Mutating an antibody Fv against a glyoxalase-like domain-containing protein

The target is a glyoxalase-like domain-containing protein: MPSAKPRANASLGLEVWAIGSWDELIGLRSQLAAAGRLIEVGDPSVLVGPDAGRYRQYIRVHVRTSEGAR

The starting Fv, with VH and VL each numbered sequentially: VH: EVQLVESGGGLVKPGGSLRLSCAASGFLFPFYYMHWVRQTPEKRLEWVATINYDGGDTYFPDSVKGRFTISRDNAKNSLYLQMNSLRAEDTAVYYCARGLNLIDGGLGSVMDVWGQGTTVTVSS VL: DIVMTQTPLSLSVTPGQPASISCKSSQRLLHSNGRTYLNWYLQKPGQSPQLLIYYASNRQSGVPDRFSGSGSGTDFTLKISRVEAEDVGVYYCMQSLQGPLTFGGGTKVEIK

Folding the sequences together gives this model.
């Protein structure tokens, strides 16, 4: 199971390891792409055990932050 | 190992039809846009068709629009190209390719894996 | 349609020497998301095309670092810092910013 530990490196964009169904991951990627926020995707992998029937995928996302504006 | 294998090429007369298949293995096929790209005898590469993850959207250049149909069967990890009303200028090696599409409309594609190709010859 | 023009049409290189291939597009390939949708492919003799570079300058996994892509707007360059025998083949650029997706005419690289 992935850890929810944040890593702050704004020059790389937000790195996300998402876990979900095919519909959820395709929906997320499609919405990010339509918003111009989808930078890169990795190859998905099939999960087993408690997450059987779900997938894990690396997604790199451009996110506007307010931190630099203050 | 990620693989794409095309089949169904052959010799056909002008006005004829042919159906190409592409068998995918070694990756989660439903997560990818898929493409057909052809290479003419002059070695020019021409994009021919694109299909989204579930087959709900398809895209074609004007040169084949209305004559070619692209489809996929995610349960069989297979991609198809139905070619009708074939012309001499459709003579080419046809490749299937998987795509990473990072913007809408089948655009932004990075075609990172290609098959070996199948040859279509349209001749009297 | 975006026309992609490659020069030279062919290039004969002494082993170990650098090579440079130009690709020019009839329109800018920069998207409002900040990315440039220009890819480079190599087709070795008897093989299908293989991806070398995406987003103008990013090397695909497994591609040696002697390959580099550069450029922006409408002018793009693929460089091979030291050409090896395995680099022989036809190099194609491709734009994916606008439909129809279009390729350059190819640049053949040979060893002399």
């Amino acid at each position: 199971m992935p850890s929810a530990k944040p890593r702050a490196n704004a020059s790389l964009g937000l790195e996300v390891w998402a876990i979900g169904s095919w519909d959820e991951l395709i929906g997320l990627r499609s919405q990010l792409a339509a918003a111009g926020r989808l930078i890169e995707v990795g190859d998905p992998s099939v999960l087993v055990g408690p997450d059987a029937g779900r997938y894990r995928q690396y997604i790199r996302v451009h996110v506007r932050t307010s931190e630099g504006a203050r | 190992e990620v693989q794409l294998v095309e089949s169904g090429g052959g010799l056909v007369k002008p006005g004829g039809s042919l159906r190409l298949s592409c068998a995918a293995s070694g990756f989660l096929f439903p997560f990818y846009y898929m493409h057909w790209v052809r290479q003419t005898p002059e070695k020019r590469l021409e994009w021919v068709a694109t299909i989204n993850y579930d087959g709900g959207d398809t895209y074609f250049p004007d040169s084949v629009k209305g004559r070619f149909t692209i489809s996929r069967d995610n349960a069989k990890n297979s991609l198809y190209l139905q070619m009708n009303s074939l012309r001499a200028e459709d003579t080419a090696v046809y490749y299937c390719a998987r795509g990473l599409n990072l913007i809408d409309g089948g655009l932004g594609s990075v075609m990172d894996v290609w098959g070996q190709g199948t040859t279509v010859t349209v001749s009297s | 349609d975006i026309v992609m023009t490659q020069t030279p049409l062919s290039l004969s290189v002494t082993p170990g020497q650098p090579a440079s291939i130009s690709c020019k597009s009839s329109q800018r390939l920069l998207h409002s998301n900040g990315r440039t949708y220009l890819n480079w492919y190599l087709q070795k003799p008897g093989q299908s095309p293989q991806l070398l570079i995406y987003y103008a300058s990013n090397r695909q996994s497994g591609v040696p670092d002697r390959f580099s892509g550069s450029g922006s707007g409408t002018d793009f360059t693929l460089k091979i810092s030291r050409v090896e025998a395995e680099d022989v083949g036809v190099y194609y650029c491709m734009q994916s910013l606008q439909g129809p997706l279009t390729f350059g005419g190819g640049t053949k690289v040979e060893i002399k």

All structures and binding effects described here are computed predictions, and none has been checked by experiment.

What does VH Ile103→Ala do to complex formation? It is predicted to disfavour it strongly. The isoleucine only grazes target Ala33, yet with alanine the Fv has no reliable modelled placement on the target. So faint a contact does not explain the loss, though a bulky side chain may help shape this loop, CDR-H3.

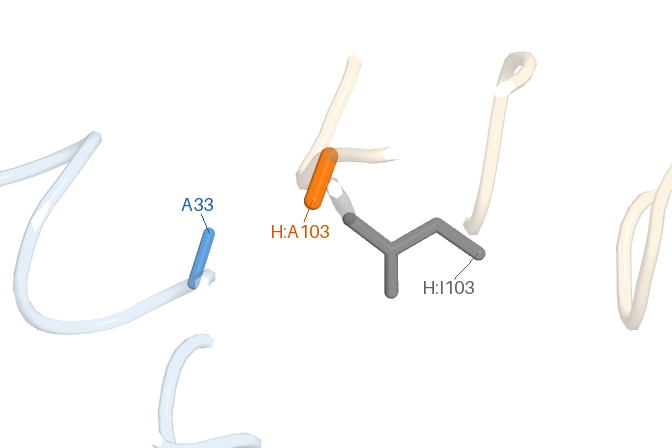
VH Ile103→Ala is shown near target Ala33, with the old side chain gray, the new one orange and the target blue. Dashes in these pictures mark polar contacts in a single prediction; the text follows the consensus of the predictions, so the two can differ.

Say we engineer VL Tyr54→Arg into the binder: gain, loss or no real change in binding? A predicted gain. This framework tyrosine scarcely reaches target Glu40, whereas the long, positive arginine forms a salt bridge with it, the likely source of the benefit. VL Asn33 also comes to rest against target Ile39, and VL Arg35 hydrogen-bonds to that residue's backbone. This variant becomes the parent sequence.

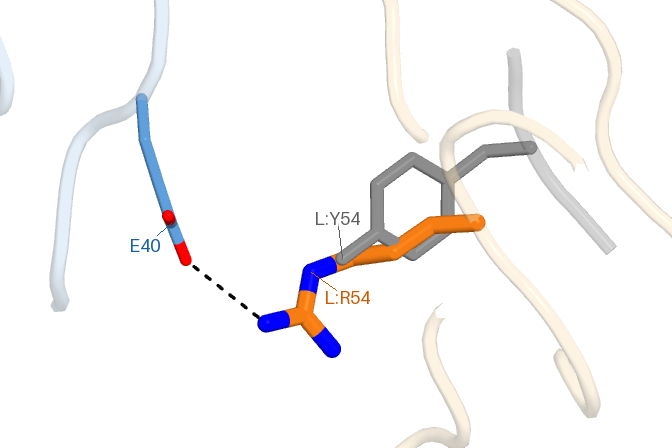
VL Tyr54→Arg is shown with target Glu40.

Would VH Tyr32→Arg tighten or loosen the grip on the target? It is expected to loosen it greatly. The CDR-H1 tyrosine hydrogen-bonds to target Asp43 and lies against Pro44, while the arginine variant yields no convincing complex. Arginine could in principle pair with the aspartate, but charge apparently cannot replace a flat ring with a well-placed hydroxyl.

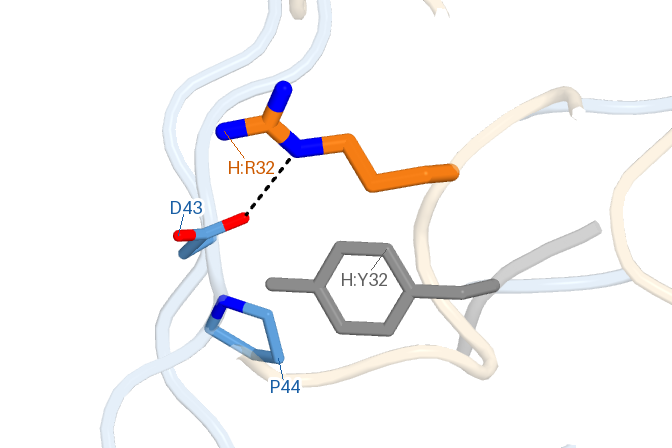
VH Tyr32→Arg is shown with target Asp43 and Pro44.

Does VL Arg35→Leu improve binding? Yes, the prediction is favourable. This CDR-L1 arginine touches target Ile39, hydrogen-bonds to its backbone and pairs with Glu40, but also sits near the positive target Arg60. Leucine keeps only the packing on Ile39. Meanwhile VL Tyr55 gains packing and a backbone hydrogen bond with Ile39, and VL Asn33 trades its Ile39 contact for a hydrogen bond to the target Gly36 backbone. These gains and reduced repulsion plausibly outweigh the lost bonds. Leu35 joins Arg54 in the parent sequence.

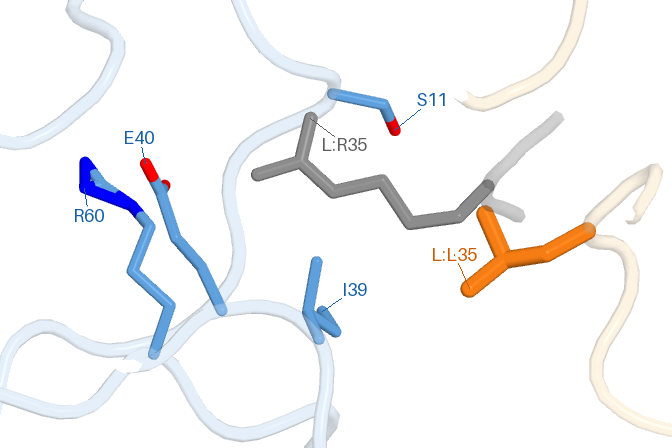
VL Arg35→Leu is shown with target Ile39, Glu40 and Arg60.

Predict the effect of VH Leu102→Val on complex formation. It is computed to be disfavoured. Both side chains meet target Leu38, Ile39 and Glu40 from CDR-H3, but with valine, VL Asn33 loses its bond to target Gly36 and VL Tyr55 its packing on Ile39. The shorter side chain may alter how the neighbouring VL loops settle.

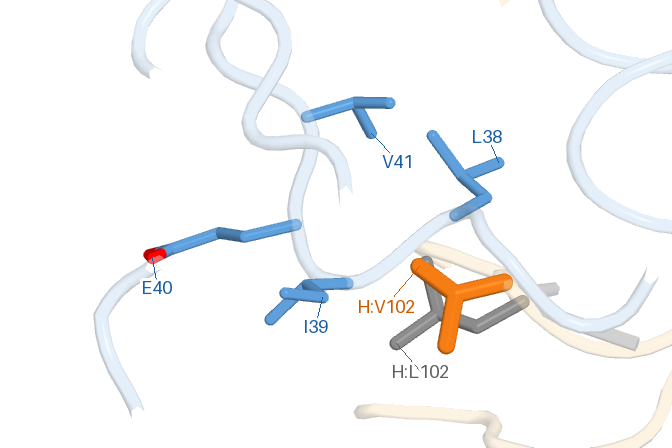
VH Leu102→Val is shown with target Leu38, Ile39, Glu40 and Val41.

Say we introduce VH Phe31→Trp: gain, loss or no real change? A predicted loss. The CDR-H1 phenylalanine nestles among target Trp22, Leu25, Ile26, Pro44 and Tyr55. Tryptophan reaches further, to target Arg29, Val41 and Gln57, hydrogen-bonds to the Gly42 backbone and leaves Tyr55. Although VH Leu28 now touches target Trp22, that residue loses its hydrogen bond to the VH Pro30 backbone and its packing with VH Tyr53. VH Tyr32 also parts from target Pro44. The larger ring seems to make its contacts at its neighbours' expense.

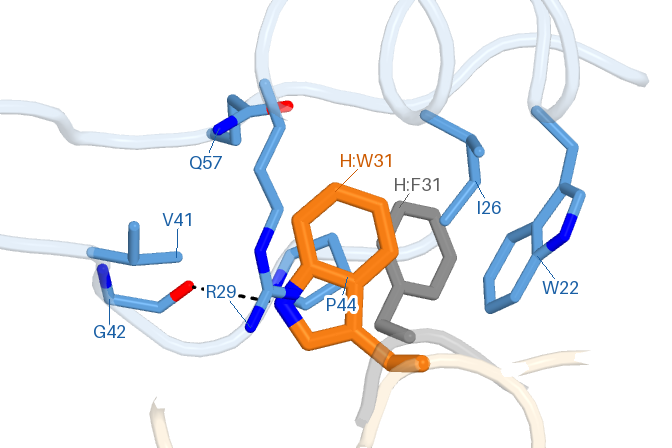
VH Phe31→Trp is shown with target Trp22, Val41, Gly42, Pro44 and Gln57.

Would VH Asp104→Ile tighten or loosen the grip? Likely neither, according to the prediction. Aspartate rests against target Ala34, and isoleucine covers Ala33 as well. A little extra nonpolar contact between CDR-H3 and these small helix residues appears to count for little, so the parent sequence keeps aspartate.

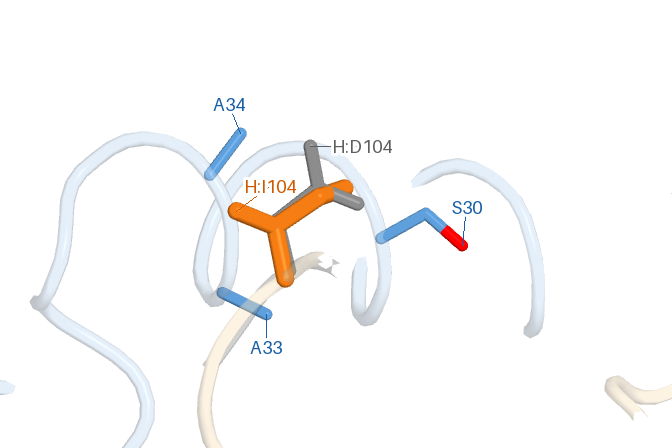
VH Asp104→Ile is shown with target Ser30, Ala33 and Ala34.

Does VL Asn58→Val improve binding? No, it is predicted to be roughly neutral. In CDR-L2, asparagine brushes target Ser11, while valine leans on Leu12. The hydrophobic pairing is chemically sensible but may be too peripheral to matter, and it is not carried forward.

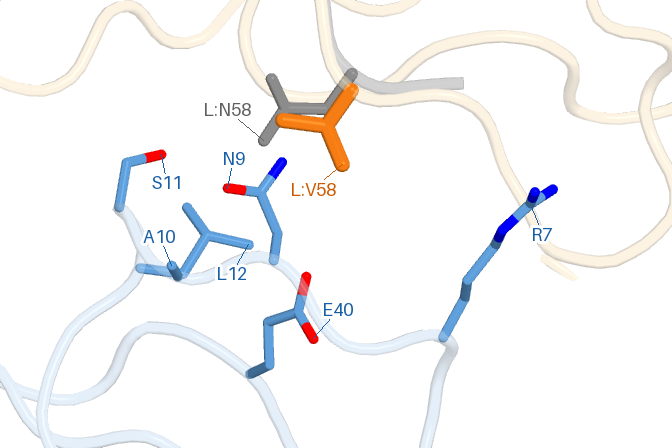
VL Asn58→Val is shown with target Asn9, Ser11 and Leu12.

How does VL Asn33→Ser affect complex formation? It is predicted to disfavour it strongly. The CDR-L1 asparagine hydrogen-bonds to the backbone of target Gly36. Serine still touches the glycine but makes no such bond, probably because its hydroxyl lacks the reach of the amide.

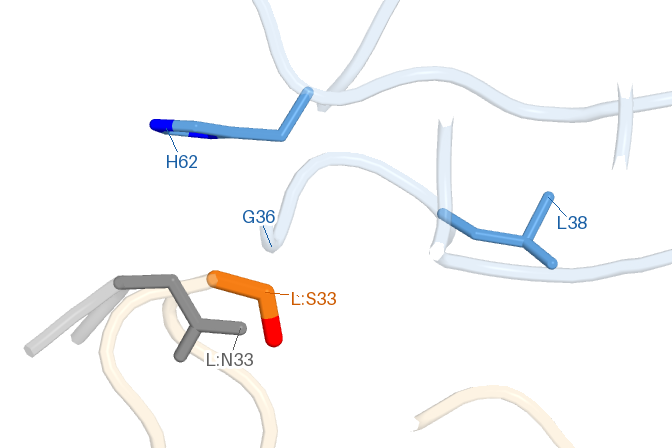
VL Asn33→Ser is shown with target Gly36, Leu38 and His62.

Suppose the binder carries VH Phe31→Ile: gain, loss or no real change? A large predicted loss. Isoleucine keeps the contacts with target Trp22, Ile26 and Pro44, and its backbone still bonds to Arg29, but it misses Leu25 and Tyr55. The VH Pro30 hydrogen bond and VH Tyr53 packing with target Trp22 disappear again. Hydrophobicity alone seems insufficient where a flat ring spans the pocket.

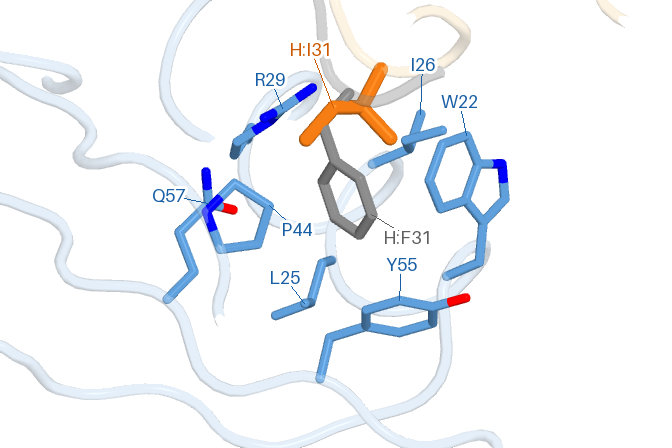
VH Phe31→Ile is shown with target Trp22, Leu25, Ile26, Pro44 and Tyr55.

Would VL Asn33→Tyr tighten or loosen the grip? The modelled grip loosens sharply. Tyrosine preserves the hydrogen bond to the target Gly36 backbone and adds packing against Gly36, Arg37 and His62. However, the Fv shifts, and VL Tyr55 loses both its hydrogen bond and its packing with target Ile39. Together with the serine result, this suggests that position 33 must reach Gly36 without adding much bulk.

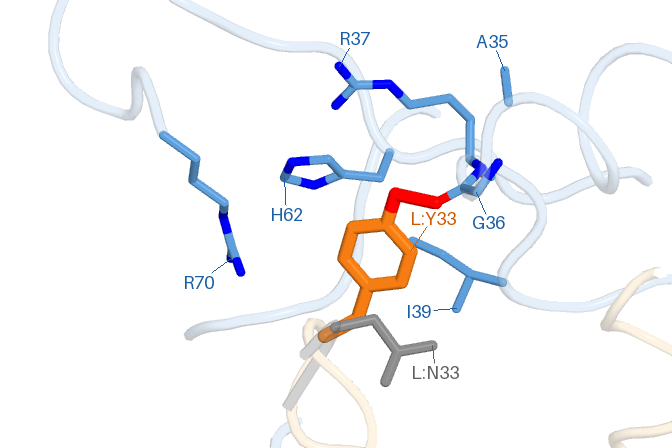
VL Asn33→Tyr is shown with target Gly36, Arg37, Ile39 and His62, the old binder overlaid on the new pose.

Does VL Ser61→Asp improve binding? No, computed binding stays about the same. The CDR-L2 serine makes glancing contact with target Arg7, and aspartate turns this into a salt bridge. Such a pair may barely repay the cost of drawing both charges away from water. The parent sequence keeps serine.

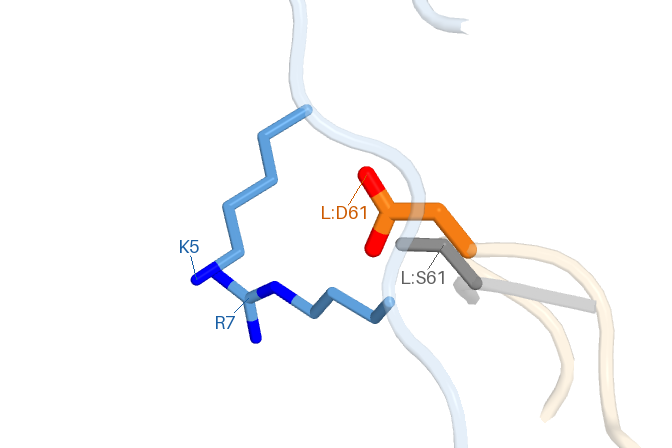
VL Ser61→Asp is shown with target Lys5 and Arg7.

Predict the effect of VH Ile103→Leu on complex formation. It is expected to be favoured. Isoleucine skims target Ala33, and leucine skims both Ala33 and Gly36, a difference too small to explain the gain. Given the alanine result, CDR-H3 may need bulk here and accommodate it better when the branch lies further from the backbone. Leu103 enters the parent sequence.

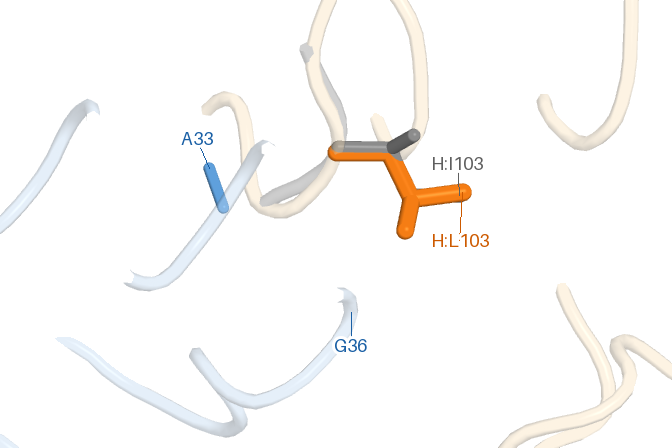
VH Ile103→Leu is shown with target Ala33 and Gly36.

Say we build in VH Phe31→Glu: gain, loss or no real change? A heavy predicted loss. Phenylalanine fills the largely nonpolar pocket around target Trp22, Leu25 and Pro44, and with glutamate no dependable binding arrangement emerges. Burying a carboxylate there is probably costly, even with target Arg29 nearby.

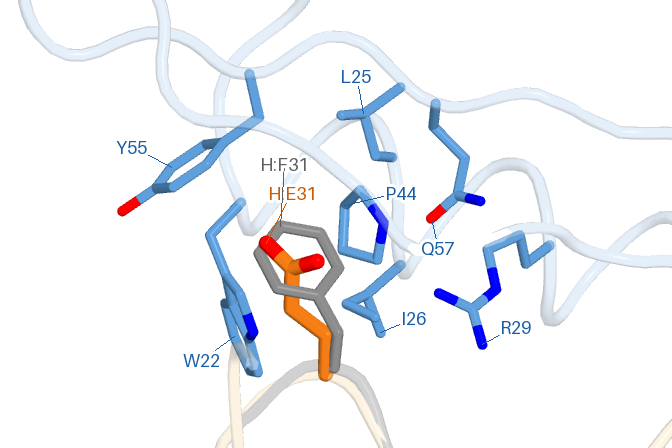
VH Phe31→Glu is overlaid on the parent sequence's pose, with target Trp22, Leu25, Arg29 and Pro44.

Would VH Phe31→Tyr tighten or loosen the grip? It is predicted to loosen it greatly. The ring still meets target Trp22, Leu25, Ile26 and Pro44, but no longer Tyr55. As with tryptophan, VH Pro30 loses its bond to target Trp22, and VH Tyr53 and Tyr32 lose their packing on target Trp22 and Pro44, respectively. A new hydrogen bond between the backbones of VH Asp104 and target Ala33 does not compensate. Even one added hydroxyl appears to upset the fit.

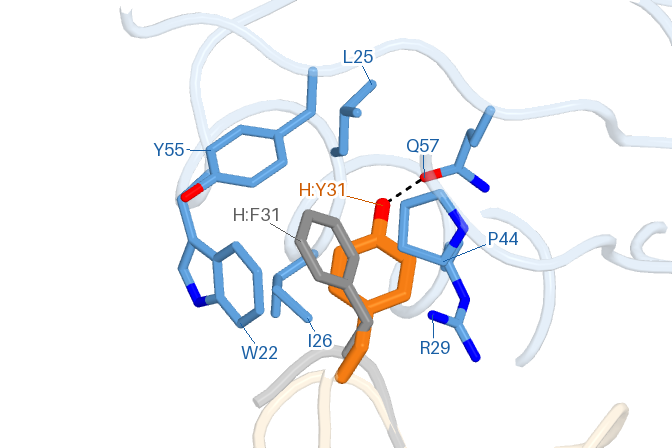
VH Phe31→Tyr is shown with target Trp22, Leu25, Ile26, Pro44 and Tyr55.

Does VL Leu30→Val improve binding? No, the predicted effect is roughly neutral. Neither side chain makes lasting contact with the target, and CDR-L1 seems to tolerate the smaller one. The parent sequence is unchanged.

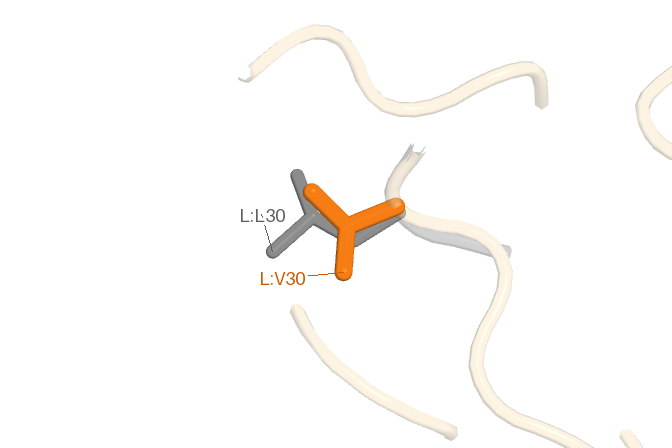
VL Leu30→Val is shown with no target residue near enough to draw.

What does VH Phe31→Asp do to complex formation? It is predicted to disfavour it strongly. Where phenylalanine spans the pocket from target Trp22 to Tyr55, aspartate leaves the Fv without a credible docked position. Like glutamate, it presumably fails by removing the ring and putting charge among nonpolar groups.

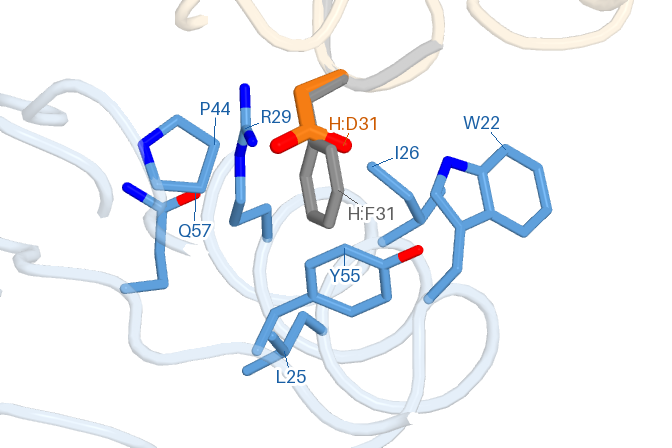
VH Phe31→Asp is overlaid on the parent sequence's pose, with target Trp22, Leu25, Pro44 and Tyr55.

The best design overall carries VL Tyr54→Arg + VL Arg35→Leu + VH Ile103→Leu. Its interface is modelled with confidence, and it is predicted to bind far better than the starting Fv.

Its sequence is: VH: EVQLVESGGGLVKPGGSLRLSCAASGFLFPFYYMHWVRQTPEKRLEWVATINYDGGDTYFPDSVKGRFTISRDNAKNSLYLQMNSLRAEDTAVYYCARGLNLLDGGLGSVMDVWGQGTTVTVSS VL: DIVMTQTPLSLSVTPGQPASISCKSSQRLLHSNGLTYLNWYLQKPGQSPQLLIRYASNRQSGVPDRFSGSGSGTDFTLKISRVEAEDVGVYYCMQSLQGPLTFGGGTKVEIK

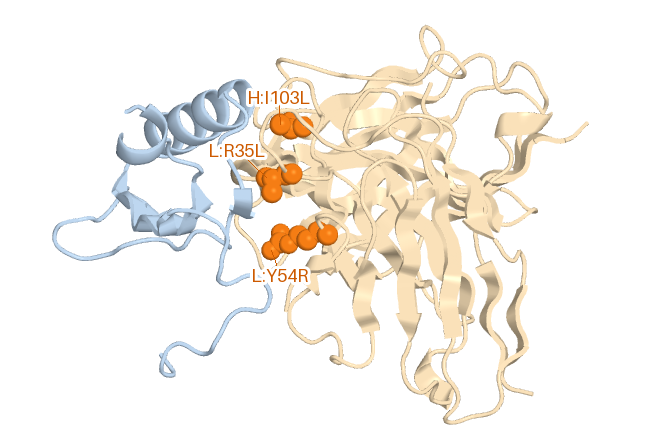
The whole final complex is shown with the target pale blue, the binder pale orange and the mutated side chains as orange spheres.

Against this target, the predictions favour phenylalanine at VH 31, in the pocket formed by target Trp22, Leu25, Ile26, Pro44 and Tyr55. Larger, aliphatic, hydroxylated and acidic replacements all fare worse. Around it, VH Pro30 and Tyr53 hold target Trp22, while VH Tyr32 and Arg98 engage target Asp43. Of these four only Tyr32 is varied, and its ring is much preferred to arginine.

Along target residues 33 to 41, the predictions favour leucines at VH 102 and 103, a positive side chain at VL 54 for target Glu40, a nonpolar one at VL 35 against target Ile39, and asparagine at VL 33 for the target Gly36 backbone. They argue against shortening VH 102, VH 103 or VL 33, placing positive charge near target Arg60, and adding bulk that costs neighbours their contacts. Extra contacts from VH 104, VL 58 or VL 61 bring no clear predicted benefit.